The starting design is a 125-residue nanobody set against a PTS EIIB type-3 domain-containing protein from an unclassified Chloroflexota bacterium. Every structure and every change in binding described here is a computational prediction, and none has been checked by measurement.

Target sequence: MGASADSSAALRVIMVCAGGMSSSLVEGHIRQAAEAVGLALDLRSMSVFELERIDFGLAPAVDVILVAPQVRFLRRSVERRTAPAGIAVLSIEPMDFGMADGEAILHKLLTATGRAPAARA

Starting nanobody: QVQLVESGGGLVQAGGSLRLACIASGRTFSIFPMAWFRQAPGKEREFVAAILSKGYLKYYGESVKGRFTISRDNAKNTVYLQMNRLKPEDTAVYFCAARLFSGGGRVDNPANYFWGQGTQVTVSS

Co-folded model of the target and the binder:
């Protein structure tokens, strides 16, 4: 097991999605949950095409990629591209995305990365 | 109008356990982050624990982490604080607190909370 919880750096997350109002609402709710618990979060949403342009060897480090249900067919492709860089890939459950349940999604992020909820800046 | 009523305080010996409850009245309790704060005589209120509206995320002050557990039962509009391995330093008035909505900044900041009247917890050595 790698680093323990309590990183002082922001958790860096990319959400791959189809876009639209549902993705914006989910993103906002994740940010609200992170703020409530003092987790420094750098969350960006992007399309499949935008993700394909990223060179993970040159780009700023990314800790986690979240795959929205609408693009879940991409998960294996994303995993293959990101495995050399050690980036975690997580699917967002259809129920959590449909309900815009930012708290549940953030909980999944923290569980997968071993981060403590009250991470320090 | 929201009203918070704490219960379960009392006198307990060091090493003992106590369970606080906070019953919220009003129409929208299940959508509120809830917290417990405490205040010892002559001190400012200290953050103890918070739980977000769905109960997935829970946060604890450093002095109570590992000993206290916060939980909620949204069907009963009730938040609980299970306090184990109590120490004399835990002696304080414990306040239940609620926010009006999920967005309100860090839960350990006492701003933007609706407060209960408090319940006394006394831990003897």
């Amino acid at each position: 097991m790698g680093a323990s919880a309590d990183s002082s750096a922001a958790l860096r997350v990319i959400m791959v999605c189809a876009g639209g109002m549902s993705s914006s609402l989910v993103e906002g709710h994740i940010r609200q949950a992170a703020e409530a618990v003092g987790l420094a979060l750098d969350l960006r949403s992007m399309s499949v095409f935008e993700l394909e342009r990223i060179d993970f060897g040159l780009a700023p480090a990314v800790d986690v990629i979240l795959v929205a249900p609408q693009v879940r067919f991409l998960r294996r492709s994303v995993e293959r591209r990101t495995a050399p860089a050690g980036i975690a890939v997580l699917s967002i459950e259809p129920m959590d995305f449909g309900m815009a349940d930012g708290e549940a999604i953030l909980h999944k992020l923290l569980t997968a990365t071993g981060r403590a909820p009250a991470a320090r800046a | 109008q929201v009203q918070l009523v704490e219960s379960g305080g009392g006198l307990v010996q060091a090493g003992g356990s106590l369970r606080l409850a906070c019953i919220a009245s009003g129409r929208t309790f299940s959508i509120f982050p809830m917290a417990w704060f405490r205040q010892a005589p002559g001190k400012e209120r200290e953050f103890v624990a918070a739980i977000l509206s769905k109960g997935y995320l829970k946060y604890y002050g450093e002095s109570v982490k590992g000993r206290f557990t916060i939980s909620r039962d949204n069907a009963k509009n009730t938040v609980y604080l299970q306090m184990n391995r109590l120490k004399p330093e835990d002696t304080a008035v414990y306040f239940c607190a609620a926010r009006l909505f999920s967005g309100g900044g860090r839960v350990d900041n006492p701003a933007n909370y609706f407060w209960g009247q408090g319940t006394q917890v006394t831990v003897s050595s």

Residues are numbered sequentially along each chain, without an antibody numbering scheme. The nanobody sits mostly on its CDR2 loop, across two target helices. Its K54, G55, Y56 and L57 make backbone hydrogen bonds to the target's E103, and K54 also forms a salt bridge with the target's D101. Binder residues L52, L57 and Y59 gather around the target's V37. From CDR3, V107 makes a backbone hydrogen bond with the target's A36, while R106 rests against the target's G38.

## Trial 1: position 52

The first mutation, L to F at position 52 in CDR2, is predicted to be harmful. The leucine nestles among the target's A36, V37 and E103, but with phenylalanine the nanobody has no reliably predicted placement. A rigid ring may fit poorly here, though there are no trustworthy new contacts to show it. L52 stays.

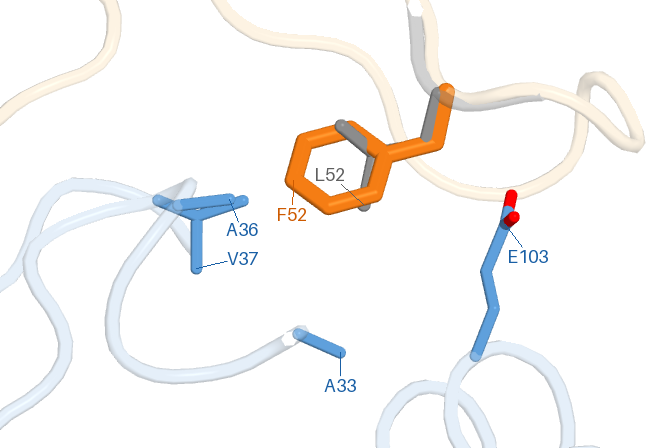
L to F at position 52, laid onto the earlier pose, with the old side chain in gray, the new one in orange and target residues A33, A36, V37 and E103 in blue. Only one of the repeated predictions is pictured each time, with dashes for its possible hydrogen bonds; some don't hold up in repeat predictions, and the text doesn't count them.

## Trial 2: position 106

With R to S at position 106 in CDR3, the modelled interface deteriorates. Arginine lies against the target's G38, whereas the serine variant yields no dependable pose. Serine gives up both reach and charge, but which loss matters is unclear. The starting design remains the best design so far.

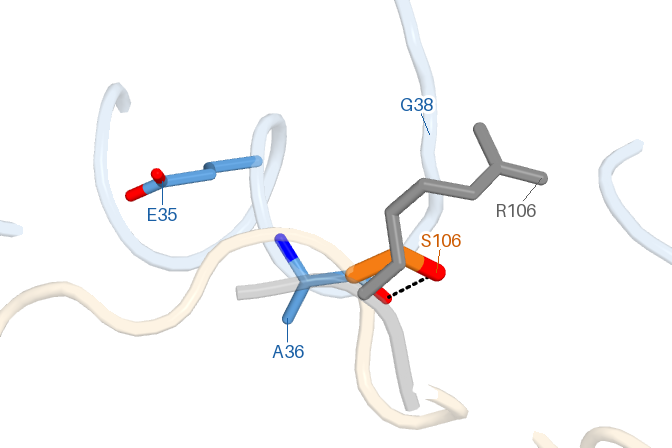
R to S at position 106, near target residues E35, A36 and G38.

## Trial 3: position 59

Changing Y to M at position 59 in CDR2 makes the modelled interaction much stronger. Tyrosine touches the target's V37 and P117. Methionine keeps both and extends to A118 and A119 in the target's C-terminal loop, while the binder's framework residue F47 also comes to rest on A119.

A flexible, nonpolar chain probably follows this surface of proline and alanines better than a flat ring does. M59 is carried forward.

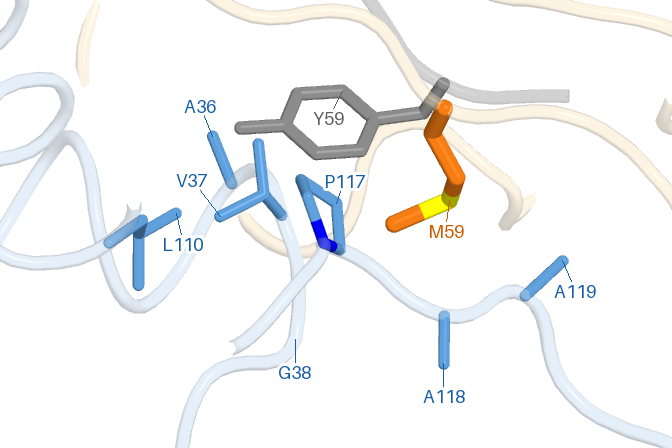
Y to M at position 59, with target residues including V37, P117, A118 and A119.

## Trial 4: position 106

R to N at position 106 is predicted to be harmful. In the best design so far, the arginine lies along the target's G38 and R120 and hydrogen bonds to the backbone of A118. Asparagine loses all of that and makes a backbone hydrogen bond with the target's E35 instead.

The arginine's long reach seems worth more than any repulsion from the similarly charged R120, and it is retained.

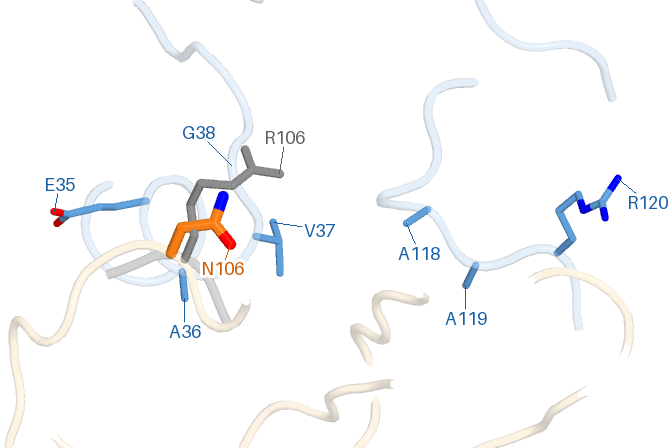
R to N at position 106, with target residues including E35, G38, A118 and R120.

## Trial 5: position 52

After L to Y at position 52, the modelled interaction gets much weaker. Tyrosine still meets the target's A36 and E103, but it trades V37 for A33. Nearby, the binder's K54 shifts its packing from the target's E103 to D101.

Together with the phenylalanine result, this suggests that an aromatic ring sits badly between the helices and may disturb the neighboring loop. The mutation is dropped.

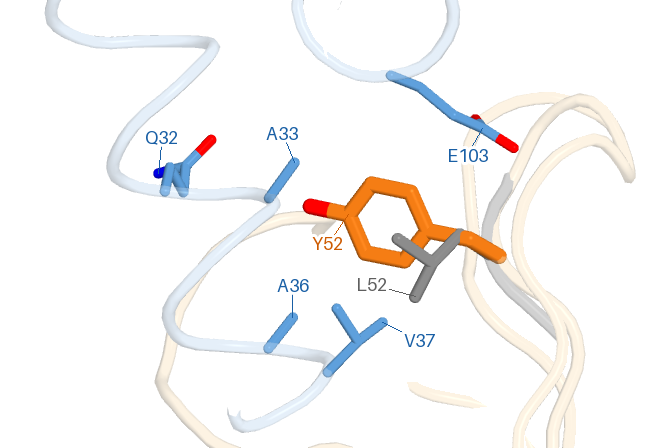
L to Y at position 52, among target residues Q32, A33, A36, V37 and E103.

## Trial 6: position 57

The mutation L to E at position 57 in CDR2 is predicted to be very harmful. Leucine fills a largely nonpolar patch formed by the target's V37, E103, L106 and H107. Glutamate keeps the backbone bond to E103, and it touches and hydrogen bonds to H107, but the rest of the packing disappears.

The new bond apparently cannot pay for the lost hydrophobic contact, and a negative charge near the target's E103 may add to the cost. L57 remains.

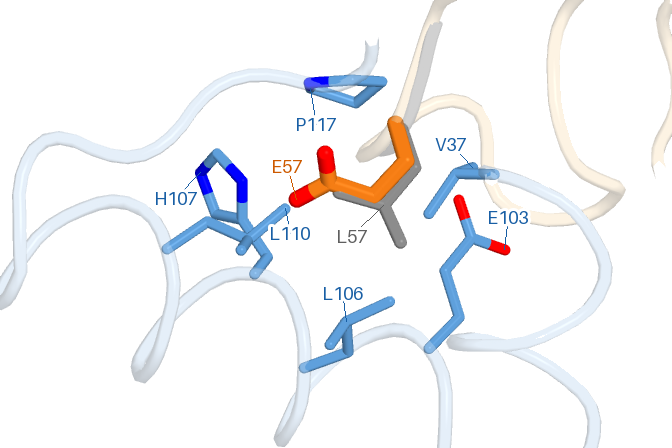
L to E at position 57, with target residues including V37, E103, L106 and H107.

## Trial 7: positions 57 and 59

Combining L to E at position 57 with M to V at position 59 makes the modelled interface deteriorate sharply. Glutamate behaves as before, bonding to the target's H107 while letting go of V37 and L106. The shorter valine holds the target's V37 and A119 but misses P117 and A118.

Since glutamate alone already does heavy damage in the prediction, valine's share cannot be judged. Neither is kept.

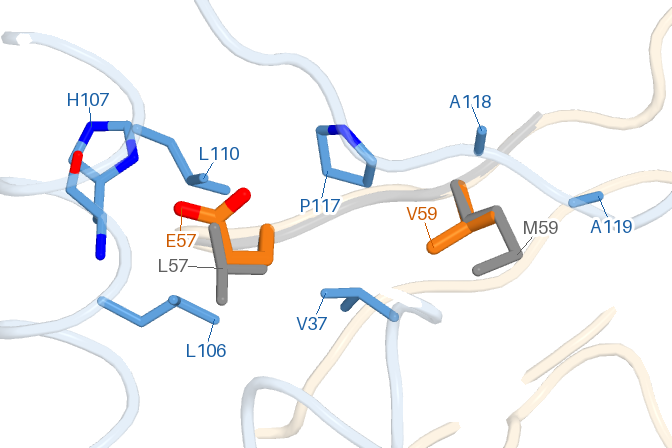
L to E at position 57 and M to V at position 59, with target residues including V37, L106, H107 and P117 to A119.

## Trial 8: position 102

S to K at position 102 in CDR3 is predicted to be harmless, with no clear gain either. Serine only grazes the target's Q32, and lysine finds no lasting partner. The position seems too peripheral for this swap to matter, and the best design so far keeps its serine.

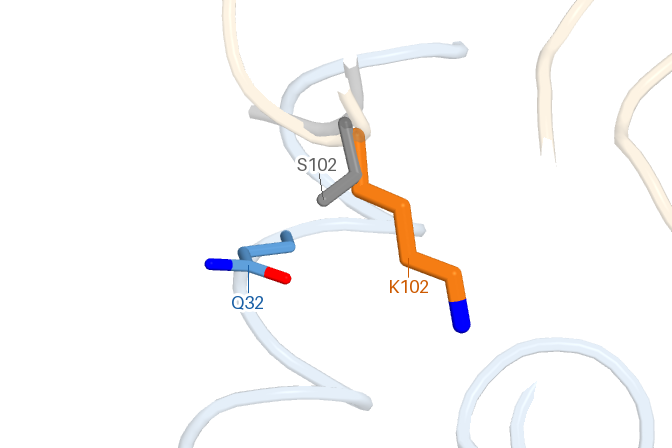
S to K at position 102, near the target's Q32.

## Trial 9: position 56

With Y to L at position 56 in CDR2, the modelled interface improves. Both residues make a backbone hydrogen bond to the target's E103 and lie against E103, A104 and H107, so the contacts do not explain the gain. Leucine may simply fit this helix face more comfortably. L56 joins M59 in the best design so far.

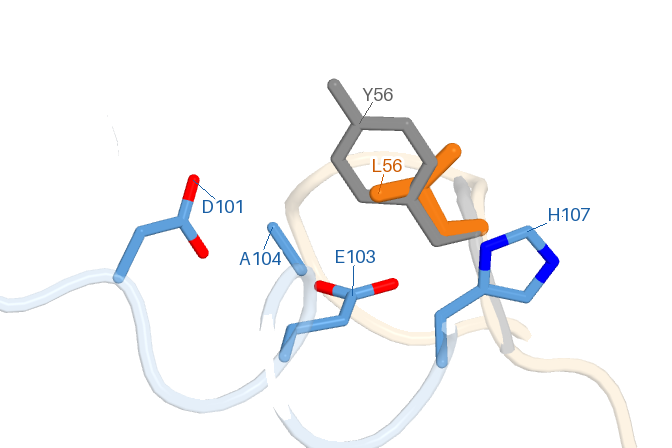
Y to L at position 56, beside target residues D101, E103, A104 and H107.

## Trial 10: positions 52 and 105

Pairing L to M at position 52 with G to F at position 105 in CDR3 weakens the modelled interaction. Methionine keeps leucine's contacts with the target's A36, V37 and E103. Glycine skims the target's E35 and A36, and phenylalanine, for all its bulk, only brushes A36.

The contacts show no obvious cause, and this trial alone cannot separate the mutations. Both are set aside.

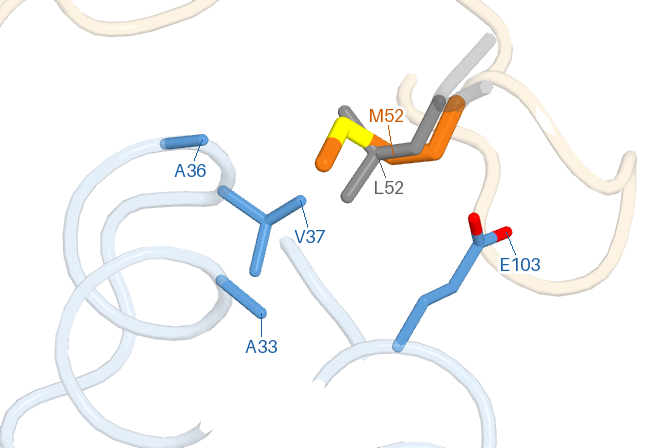
L to M at position 52, among target residues A33, A36, V37 and E103.

## Trial 11: positions 58 and 105

K to T at position 58 in CDR2, together with G to F at position 105, is predicted to be harmful. Threonine, like lysine, is only in glancing contact with the target's P117. Phenylalanine stays at the fringe of the target's E35 and A36, as glycine does.

Again the contacts say little. Suspicion falls on the shared phenylalanine, since replacing glycine can restrict the shapes a loop adopts. Neither mutation goes forward.

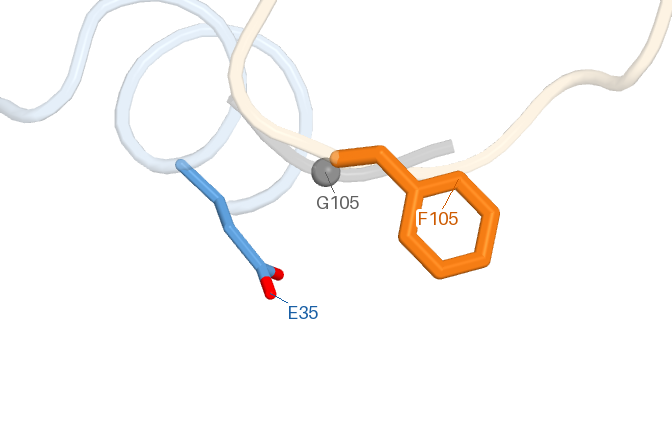
G to F at position 105, near the target's E35.

## Trial 12: position 52

On its own, L to M at position 52 leaves the modelled interaction essentially unchanged. Methionine covers the same target residues as leucine, A36, V37 and E103, so this site appears to accept nonpolar chains while resisting rings.

The result also points to phenylalanine at position 105 as the likely problem in trial 10. With nothing gained, L52 stays.

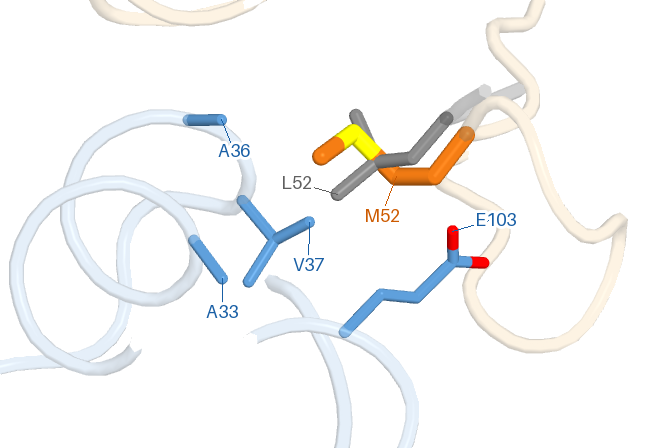
L to M at position 52, with target residues A33, A36, V37 and E103.

## Trial 13: positions 33 and 57

P to T at position 33 in CDR1 and L to I at position 57 are together predicted to be harmless but no better. Neither residue at the binder's position 33 holds a steady contact. In the best design so far, L57 touches the target's E103, L106 and H107 but no longer V37. Isoleucine restores V37, adds L110 and keeps the backbone bond to E103.

Elsewhere, the binder's M59 regains the target's P117, while L52 loses A36. The wider contact brings no net predicted benefit, and the pair is not adopted.

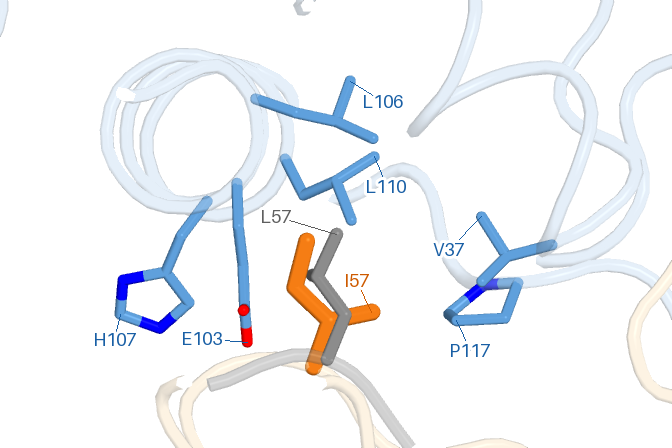
L to I at position 57, with target residues including V37, L106, H107 and L110.

## Trial 14: positions 57 and 107

When L to I at position 57 comes with V to A at position 107 in CDR3, the modelled interaction gets stronger. Isoleucine again adds the target's V37 and L110, with the same shifts at the binder's M59 and L52. Alanine gives up valine's packing against the target's A36 but preserves the backbone hydrogen bond to it.

Perhaps isoleucine fills the hydrophobic patch better while the smaller alanine lets CDR3 settle. Neither is tested alone, so the credit belongs to the pair, and both are carried forward.

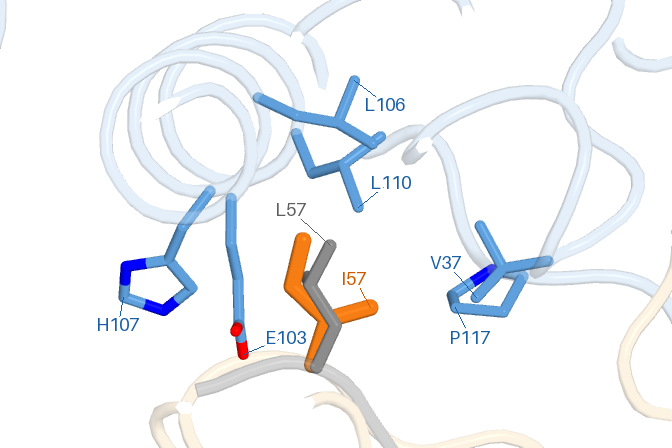
L to I at position 57, beside target residues V37, E103, L106, H107, L110 and P117.

## Trial 15: positions 52 and 106

L to Y at position 52 plus R to K at position 106 is predicted to be very harmful. In the best design so far, L52 rests on the target's A33, V37 and E103, while R106 reaches A118 and R120. The variant cannot be placed on the target with confidence.

Tyrosine's earlier showing could account for this, so it is uncertain whether lysine can stand in for arginine. Both mutations are discarded.

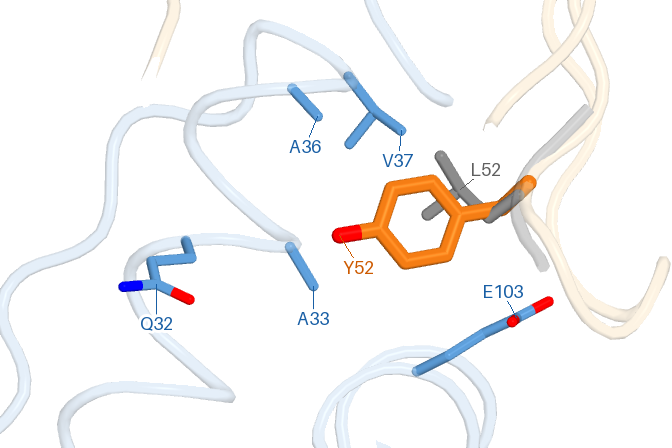
L to Y at position 52, with target residues Q32, A33, A36, V37 and E103.

## Trial 16: positions 58 and 106

With K to A at position 58 and R to M at position 106, the modelled interface deteriorates. Alanine, like lysine, scarcely meets the target's P117. Methionine abandons the target's A118 and R120 to lie against A36 and make a backbone bond with it, while the binder's A107 loses its own bond there.

The binder's G104 gains a backbone bond to the target's E35, but L52 loses A33 and M59 loses P117. Removing the arginine plausibly drives this rearrangement, though it is not isolated here. The pair is rejected.

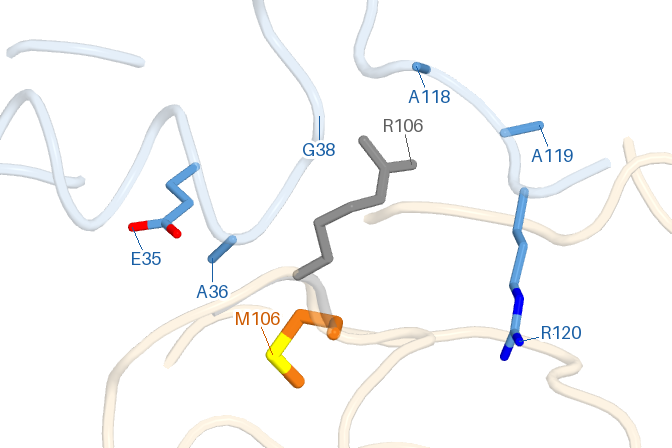
R to M at position 106, with target residues including E35, A36, A118 and R120.

## Trial 17: position 106

R to N at position 106, now on the best design so far, makes the modelled interaction much weaker. Arginine's hydrogen bond to the backbone of the target's A118 and its contact with R120 vanish. Asparagine hovers near the target's E35 to G38 and A118 with little purchase, and is probably too short to hold the C-terminal loop. R106 stays.

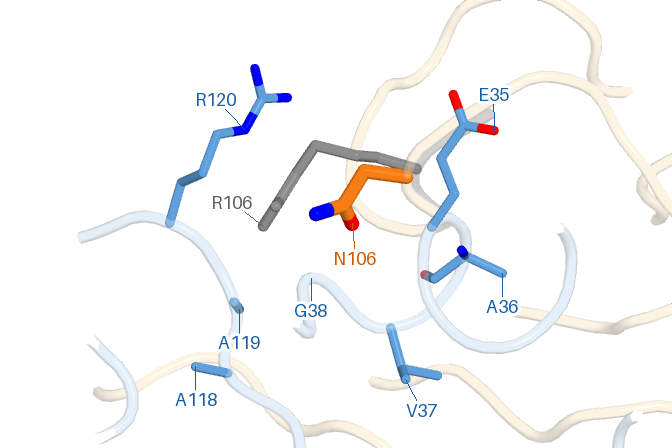
R to N at position 106, with target residues E35 to G38 and A118 to R120.

## The final design

The best design overall comes from trial 14 and is predicted to bind much more strongly than the start, with a confidently modelled interface. It carries Y to L at position 56, L to I at position 57, Y to M at position 59 and V to A at position 107.

Final nanobody: QVQLVESGGGLVQAGGSLRLACIASGRTFSIFPMAWFRQAPGKEREFVAAILSKGLIKMYGESVKGRFTISRDNAKNTVYLQMNRLKPEDTAVYFCAARLFSGGGRADNPANYFWGQGTQVTVSS

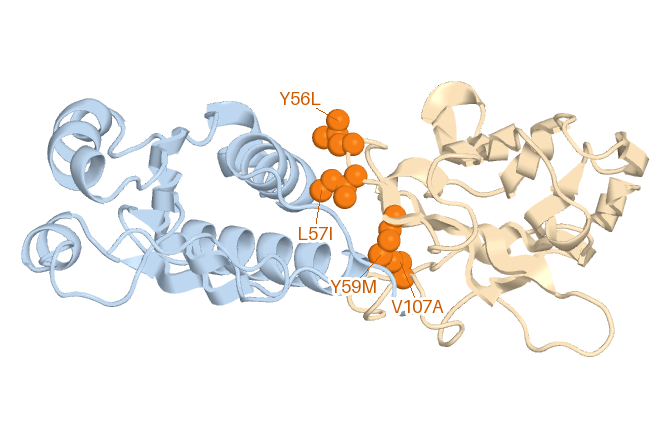
The final complex, with the target in pale blue, the binder in pale orange and the side chains that differ from the start as orange spheres.

## What this target wants

The predictions favor a CDR2 loop that wraps the target's E103 in backbone hydrogen bonds from positions 53 to 57, with K54 paired to the target's D101. Around that polar center, they favor nonpolar side chains without rings. That means leucine or methionine at position 52, leucine at 56, and isoleucine or leucine at 57 against the target's L106 and H107. Methionine at 59, the largest predicted gain, spans the target's V37 and P117 to A119.

In CDR3, the predictions favor arginine at position 106, reaching the target's A118 and R120 despite the like charge. Position 107 supplies a backbone bond to the target's A36, and alanine serves well there alongside I57.

The changes to avoid, by these predictions, are aromatic rings at 52, glutamate at 57, short polar residues at 106 and probably phenylalanine in place of glycine at 105.